Tuning an antibody Fv against CTP synthetase

A glutamate on a helix of CTP synthetase sits at the centre of this binding site, where four heavy-chain residues of the starting antibody meet it. More acidic residues flank it, and a patch of leucine and valine lies alongside.

Target sequence: MKAIVVGPDRGIVDALESEGVEVISIEGVASGERLEDAGVADADLLVITDAAEATAIPVAREQNADLKTVAYTPDSMPEFVKGVLDLAVDPALLGPETVAEELVEPDS

Starting Fv: VH: QVQLVQSGAEVKKPGSSVKVSCKASGYIFEERYISWVRQAPGQGLEWMGRILAKFGIINYAQKFQGRVTITADKSTSTAYMELSSLRSEDTAVYYCARVKLLGPRGPFILYWGQGTTVTVSS VL: QSVLTQPPSASGTPGQRVTISCSGSSSNIGANGVNWYQQLPGTAPKLLIYDDNERPRGVPDRFSGSKSGTSASLAISGLQSEDEADYYCAAWDGSSYSLVFGGGIKLTVL

Modelled complex:
Amino acid sequence: MKAIVVGPDRGIVDALESEGVEVISIEGVASGERLEDAGVADADLLVITDAAEATAIPVAREQNADLKTVAYTPDSMPEFVKGVLDLAVDPALLGPETVAEELVEPDS
Amino acid sequence: QVQLVQSGAEVKKPGSSVKVSCKASGYIFEERYISWVRQAPGQGLEWMGRILAKFGIINYAQKFQGRVTITADKSTSTAYMELSSLRSEDTAVYYCARVKLLGPRGPFILYWGQGTTVTVSS
Amino acid sequence: QSVLTQPPSASGTPGQRVTISCSGSSSNIGANGVNWYQQLPGTAPKLLIYDDNERPRGVPDRFSGSKSGTSASLAISGLQSEDEADYYCAAWDGSSYSLVFGGGIKLTVL
Repeated sequence: MKAIVVGPDRGIVDALESEGVEVISIEGVASGERLEDAGVADADLLVITDAAEATAIPVAREQNADLKTVAYTPDSMPEFVKGVLDLAVDPALLGPETVAEELVEPDS
Repeated sequence: QVQLVQSGAEVKKPGSSVKVSCKASGYIFEERYISWVRQAPGQGLEWMGRILAKFGIINYAQKFQGRVTITADKSTSTAYMELSSLRSEDTAVYYCARVKLLGPRGPFILYWGQGTTVTVSS
Repeated sequence: QSVLTQPPSASGTPGQRVTISCSGSSSNIGANGVNWYQQLPGTAPKLLIYDDNERPRGVPDRFSGSKSGTSASLAISGLQSEDEADYYCAAWDGSSYSLVFGGGIKLTVL
């Protein structure tokens, strides 16, 4: 299983790696080129931890229609992603260990 | 490794109550739903209700509303199901189960306890 | 009185393909993922298929799931004697706010 994480760590990178997930982190702007270079076409998960990078969601889904798209941020996501964002989770409600486990189960 | 270990078999008389325990390990207990499902001899699976301990969220199946009480103890990572006013038709195996809650396609049971046989006989 | 409808039994011989059906409604199978459970005699159910057609780790690829509208199917190819079990479909039902099951189907391997 492969995940791309965009934004601050929030503990989700370590949690996903503890589940045996290969994680590619993108720091800064997640352009279509950077998503492609990170291997989005073959990824299972995209996790956005910074609402400012929300445009990565529709861009990534255009490159991989089967990609599961997740927001792990306390901030509300903009309306333009609502149709292509599969899950939105507030870190104050669920810790990164629980979210990582939920994202990989039962395939891990 | 996720494990759900249930209390042992019980024999009860009609009109009494039974309380089944389910001790969870291998995950953060209060952050996941525990569901209770029963199976009468030779019959199918029947969902009774669920609890999410972190927020005290409890849902009961309509059939069991008023007779079932589902609780949890976060300090011992243990869920409980109590069924009152027992009748012979409550004879069944009772399962606790951990539910996968995140996903656009709805929750489902991922891990099952070993089951607890409750026999109601006069 | 199960909410989801399954035939009570099915049979096959080793090596054959068997298809097991499940019928529901727009509030359950039509809106949510279908999950399948295998129950061997005297044991707890085990997750076999989730989210219509996904296999958990450790489930052989000879088990496959599909969905069309409010109906779902489990297919077992290369049937083996250890596949003799009860099979349940399940889904979340948004109208009753509960997890609903089929009545179960007993698969016999002859």

All structures and effects described here come from a computational model and, though plausible, are untested by experiment. Antibody residues carry H: or L: for the heavy or light chain, target residues have no prefix, and numbering is sequential along each chain. Each design is compared with the parent, the best variant up to that point, which stays unchanged unless a replacement is stated.

1. H:G103S adds a small side chain in CDR-H3, where glycine grazes Leu87. Binding is predicted to strengthen greatly, and this design becomes the parent. Serine also only grazes Leu87, but H:Pro104 now rests against that leucine and H:Leu101 against Leu94, while H:Glu31 loses a hydrogen bond to Gly95. Being less flexible than glycine, serine may steady the loop.

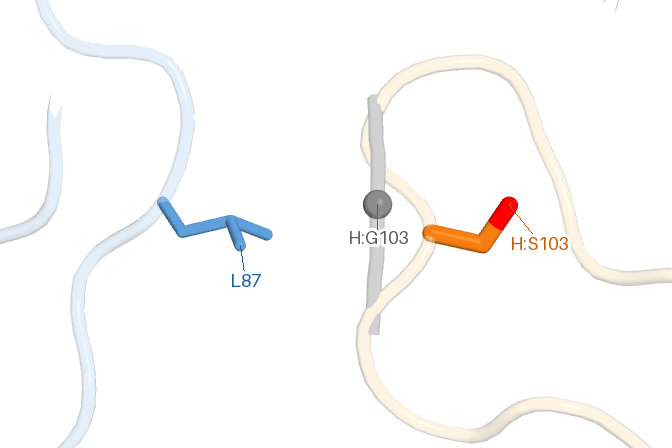
H:G103S beside Leu87, with the old residue in gray, the new in orange and the target in blue. Throughout, dashed lines are the polar contacts of just the one model drawn; the text follows the consensus of the predictions, so the two can differ.

2. H:K100R replaces a CDR-H3 lysine that hydrogen-bonds to the backbones of Glu102 and Glu105. The mutation is predicted to weaken binding sharply. Arginine keeps both bonds and adds a salt bridge to Glu102, although H:Leu102 loses contact with Leu87 and L:Leu47 with Pro106. Its larger head may disturb nearby packing, but the contacts do not fully explain the loss.

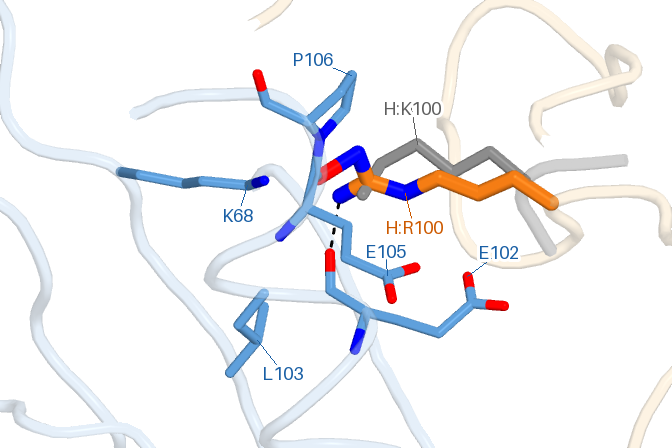
H:K100R among Lys68, Glu102, Glu105 and Pro106.

3. H:G26K + H:L101S + L:L99T alters two residues with no lasting target contact, along with H:Leu101, which lies against Leu94 and Glu102. Predicted binding strengthens, and all three mutations are carried forward. H:Ser101 gives up the packing but keeps the backbone hydrogen bond to Glu102, H:Lys26 brushes Glu101, and L:Thr99 stays out of contact. H:Glu31 also regains its bond to Gly95. No single mutation can be credited.

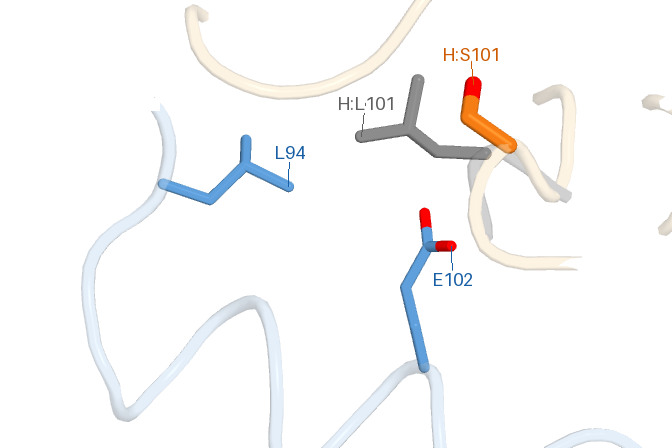
H:L101S beside Leu94 and Glu102.

4. H:R32G removes a CDR-H1 side chain that lies against Thr98 and forms salt bridges with Glu101 and Glu102. A large weakening of binding is predicted. The model can no longer place the antibody reliably, suggesting that this positive charge anchors it on the acidic helix.

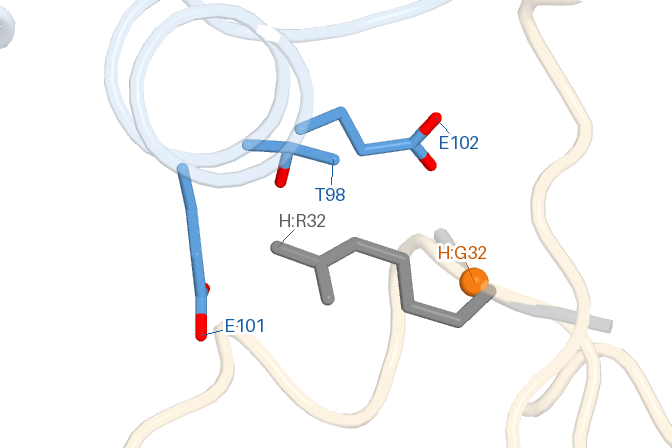
H:R32G facing Thr98, Glu101 and Glu102.

5. H:R32F + H:R98Y + L:Y50H replaces the same arginine, a CDR-H3 arginine paired with Glu105, and a framework tyrosine touching Pro106 and Asp107. Together they are predicted to weaken binding severely. No dependable pose emerges. Losing two positive charges opposite glutamates is a likely cause, though the three effects cannot be separated.

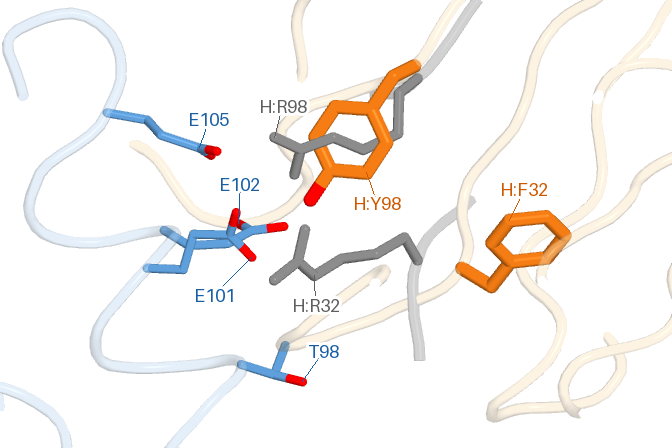
H:R32F + H:R98Y laid onto the parent's pose, near Thr98, Glu101, Glu102 and Glu105.

6. H:K54W changes a CDR-H2 lysine that hydrogen-bonds to the backbone of Leu93. Modelled binding becomes much weaker. Tryptophan finds no lasting contact, and the bond from H:Glu31 to Gly95 disappears. A slender, flexible lysine probably reaches the backbone where a rigid ring cannot.

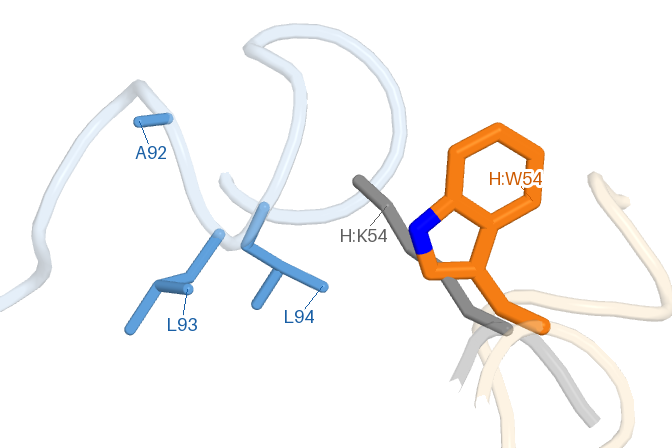
H:K54W near Ala92, Leu93 and Leu94.

7. H:E31R reverses the charge of a CDR-H1 glutamate that sits against Leu94 and hydrogen-bonds to Thr98 and the backbone of Gly95. This is predicted to weaken binding greatly, and the pose becomes uncertain. Glutamate probably accepts hydrogen bonds at the start of the helix, a role arginine's side chain cannot fill, however acidic the target is overall.

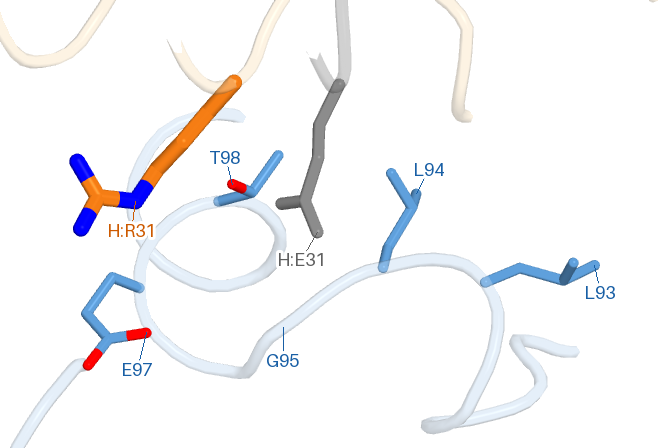
H:E31R near Leu94, Gly95, Glu97 and Thr98.

8. H:R32E puts an acid in place of the arginine paired with Glu101 and Glu102. The prediction is far weaker binding. The model settles on no reliable arrangement, plausibly because repulsion replaces the salt bridges.

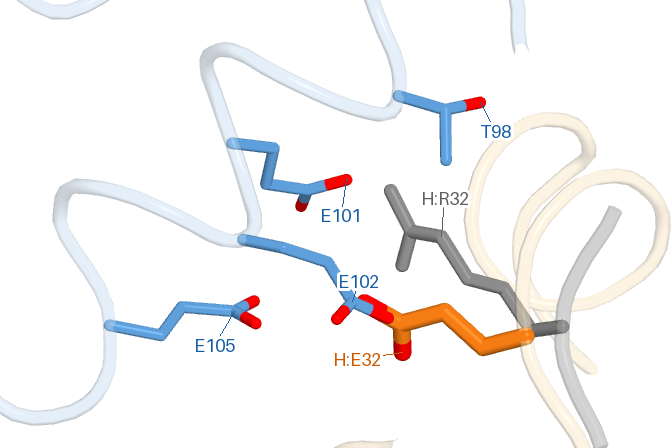
H:R32E laid onto the parent's pose, facing Thr98, Glu101, Glu102 and Glu105.

9. H:S103G restores glycine where serine lightly touches Leu87. Binding is predicted to weaken. Glycine makes the same faint contact, but H:Pro104 comes away from Asp86 and Leu87. This supports the inference from design 1 that serine works by positioning its neighbour.

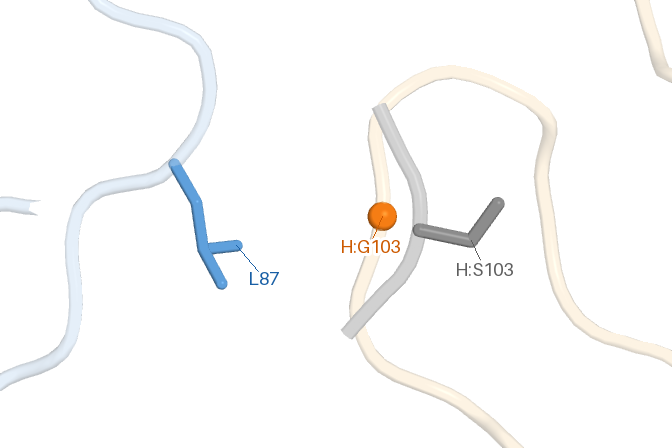
H:S103G beside Leu87.

10. H:Y27Q + H:R32E + H:L102Y changes a tyrosine that skims Glu101, the salt-bridging arginine, and a CDR-H3 leucine nestled among Val89, Leu94, Val99 and Glu102. Predicted binding weakens steeply. The antibody adopts another pose, with H:Gln27 and H:Glu32 disengaged and H:Tyr102 just reaching Lys68 and Leu87. Since H:R32E is very costly alone, this says little about the other two mutations.

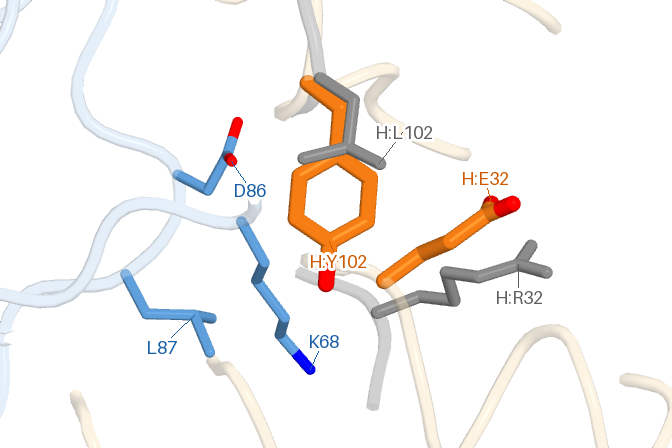
H:R32E + H:L102Y with the parent laid onto the new pose, showing Lys68, Asp86 and Leu87.

11. L:P56Y replaces a CDR-L2 proline that rests on Pro106. The change is predicted to weaken binding. Tyrosine still meets Pro106, but neighbouring L:Arg57 trades a hydrogen bond to Asp107 for one to Ser108. Proline's rigidity may hold this loop in a better shape for the target's tail.

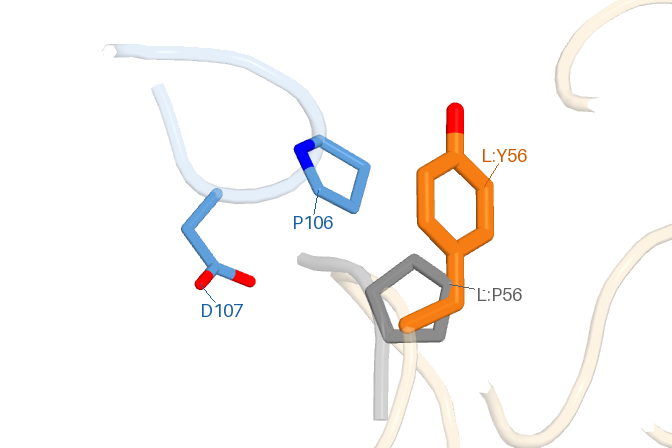
L:P56Y beside Pro106 and Asp107.

12. H:Y111E substitutes a CDR-H3 tyrosine in marginal contact with Glu105. Binding is predicted to strengthen, and this design is the new parent. The glutamate has no persistent target contact, while H:Lys100 loses packing against Glu102 and L:Arg57 its bond to Asp107. These contacts do not account for the gain.

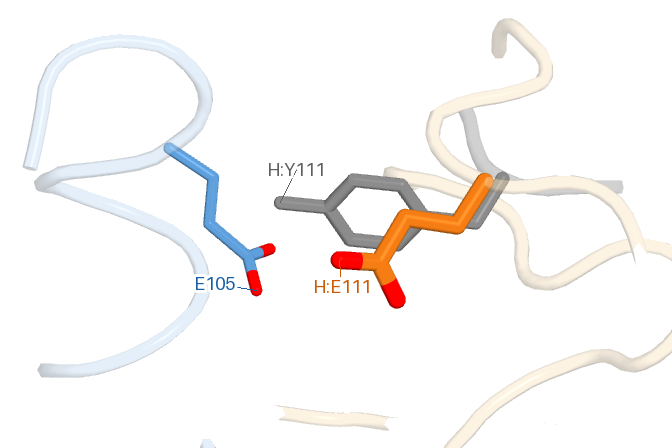
H:Y111E near Glu105.

13. H:R32Y places an aromatic ring where arginine now pairs with Glu101, Glu102 and Glu105. It is predicted to weaken binding greatly, and no trustworthy pose results. Tyrosine offers bulk and a hydrogen-bond donor, so the feature missing from every replacement tried here is likely the positive charge.

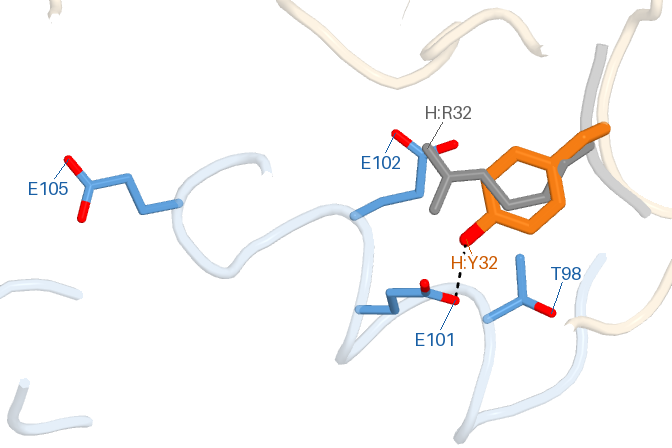
H:R32Y facing Thr98, Glu101, Glu102 and Glu105.

14. H:L102W enlarges the leucine seated against Val89, Leu94, Val99 and Glu102. Much weaker binding is predicted. Tryptophan keeps the backbone bond to Glu102 and reaches Leu87, but loses both valines, and H:Pro104 leaves Leu87. The ring appears too large for this hydrophobic patch.

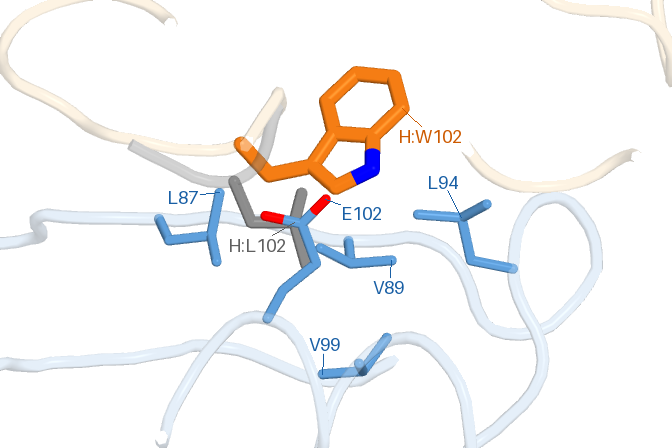
H:L102W among Leu87, Val89, Leu94, Val99 and Glu102.

15. H:I28H + H:E31I + H:S101K changes an isoleucine brushing Glu97 and Thr98, the glutamate bonded to Gly95 and Thr98, and the serine whose backbone bonds to Glu102. Computed binding weakens drastically, and the antibody's placement becomes unclear. Loss of the glutamate's hydrogen bonds would agree with design 7, but any of the three mutations could contribute.

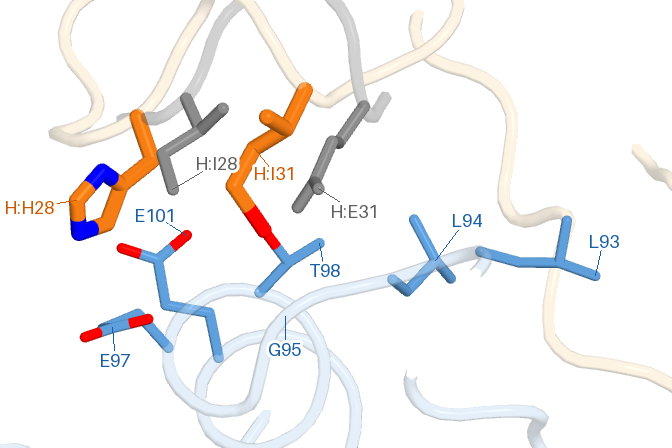
H:I28H + H:E31I near Leu94, Gly95, Glu97 and Thr98.

16. H:L102F exchanges the leucine on the Val89, Leu94 and Val99 patch for a ring smaller than tryptophan's. Binding is predicted to weaken greatly. Phenylalanine retains all of leucine's partners and adds Leu87, yet H:Pro104 loses both Asp86 and Leu87. As with tryptophan, the ring may crowd the proline off the target.

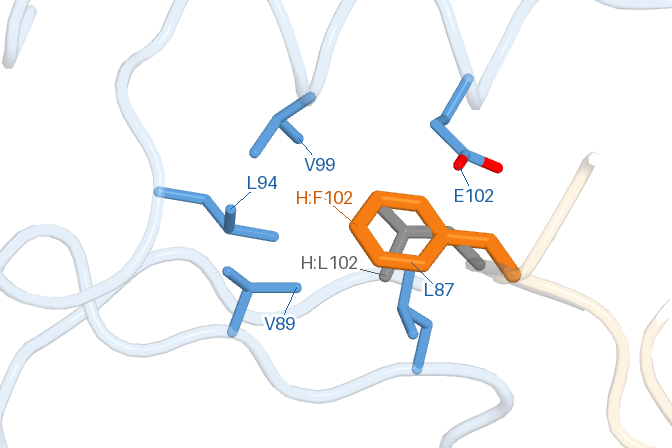
H:L102F among Leu87, Val89, Leu94, Val99 and Glu102.

17. H:P104L replaces that CDR-H3 proline, which lies against Asp86 and Leu87. The model predicts far weaker binding. Leucine keeps only the Asp86 contact, suggesting that proline's compact ring both shapes the loop and fits against Leu87.

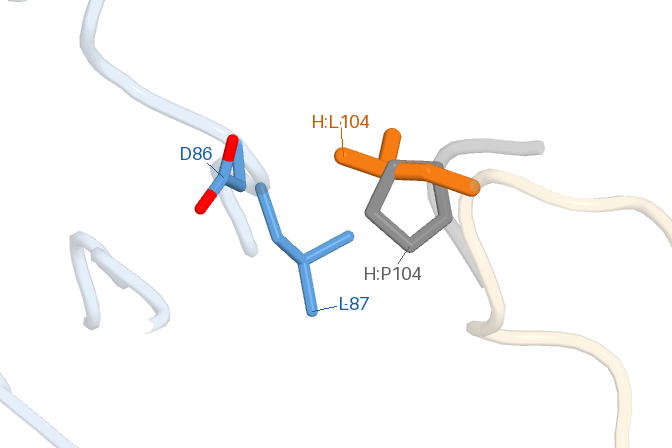
H:P104L beside Asp86 and Leu87.

Design 12 ranks highest and is predicted to bind far more strongly than the start. It carries H:G26K + H:L101S + H:G103S + H:Y111E + L:L99T.

Final Fv: VH: QVQLVQSGAEVKKPGSSVKVSCKASKYIFEERYISWVRQAPGQGLEWMGRILAKFGIINYAQKFQGRVTITADKSTSTAYMELSSLRSEDTAVYYCARVKSLSPRGPFILEWGQGTTVTVSS VL: QSVLTQPPSASGTPGQRVTISCSGSSSNIGANGVNWYQQLPGTAPKLLIYDDNERPRGVPDRFSGSKSGTSASLAISGLQSEDEADYYCAAWDGSSYSTVFGGGIKLTVL

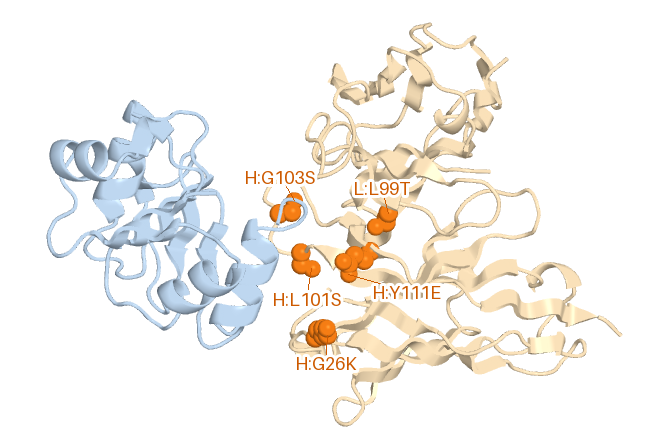
The final complex, with the target pale blue, the antibody pale orange and side chains that differ from the start as orange spheres.

Against this target, the predictions favor positive charge facing Glu101, Glu102 and Glu105, supplied by H:Arg32 alongside H:Arg98, although the latter is never varied alone. They also favor side chains that hydrogen-bond to the target's backbone: H:Glu31 at Gly95, H:Lys54 at Leu93, and H:Lys100 at Glu102 and Glu105. The hydrophobic patch suits the aliphatic H:Leu102, followed by H:Ser103 and H:Pro104, which appear to hold the loop against Asp86 and Leu87. At the target's tail, L:Pro56 is preferred to tyrosine.

The changes to avoid are removing the charge of H:Arg32, reversing that of H:Glu31, putting aromatic rings in place of H:Leu102 or H:Lys54, and exchanging H:Pro104 for leucine. Even the conservative H:K100R is disfavored, so a larger side chain with more contacts need not strengthen predicted binding.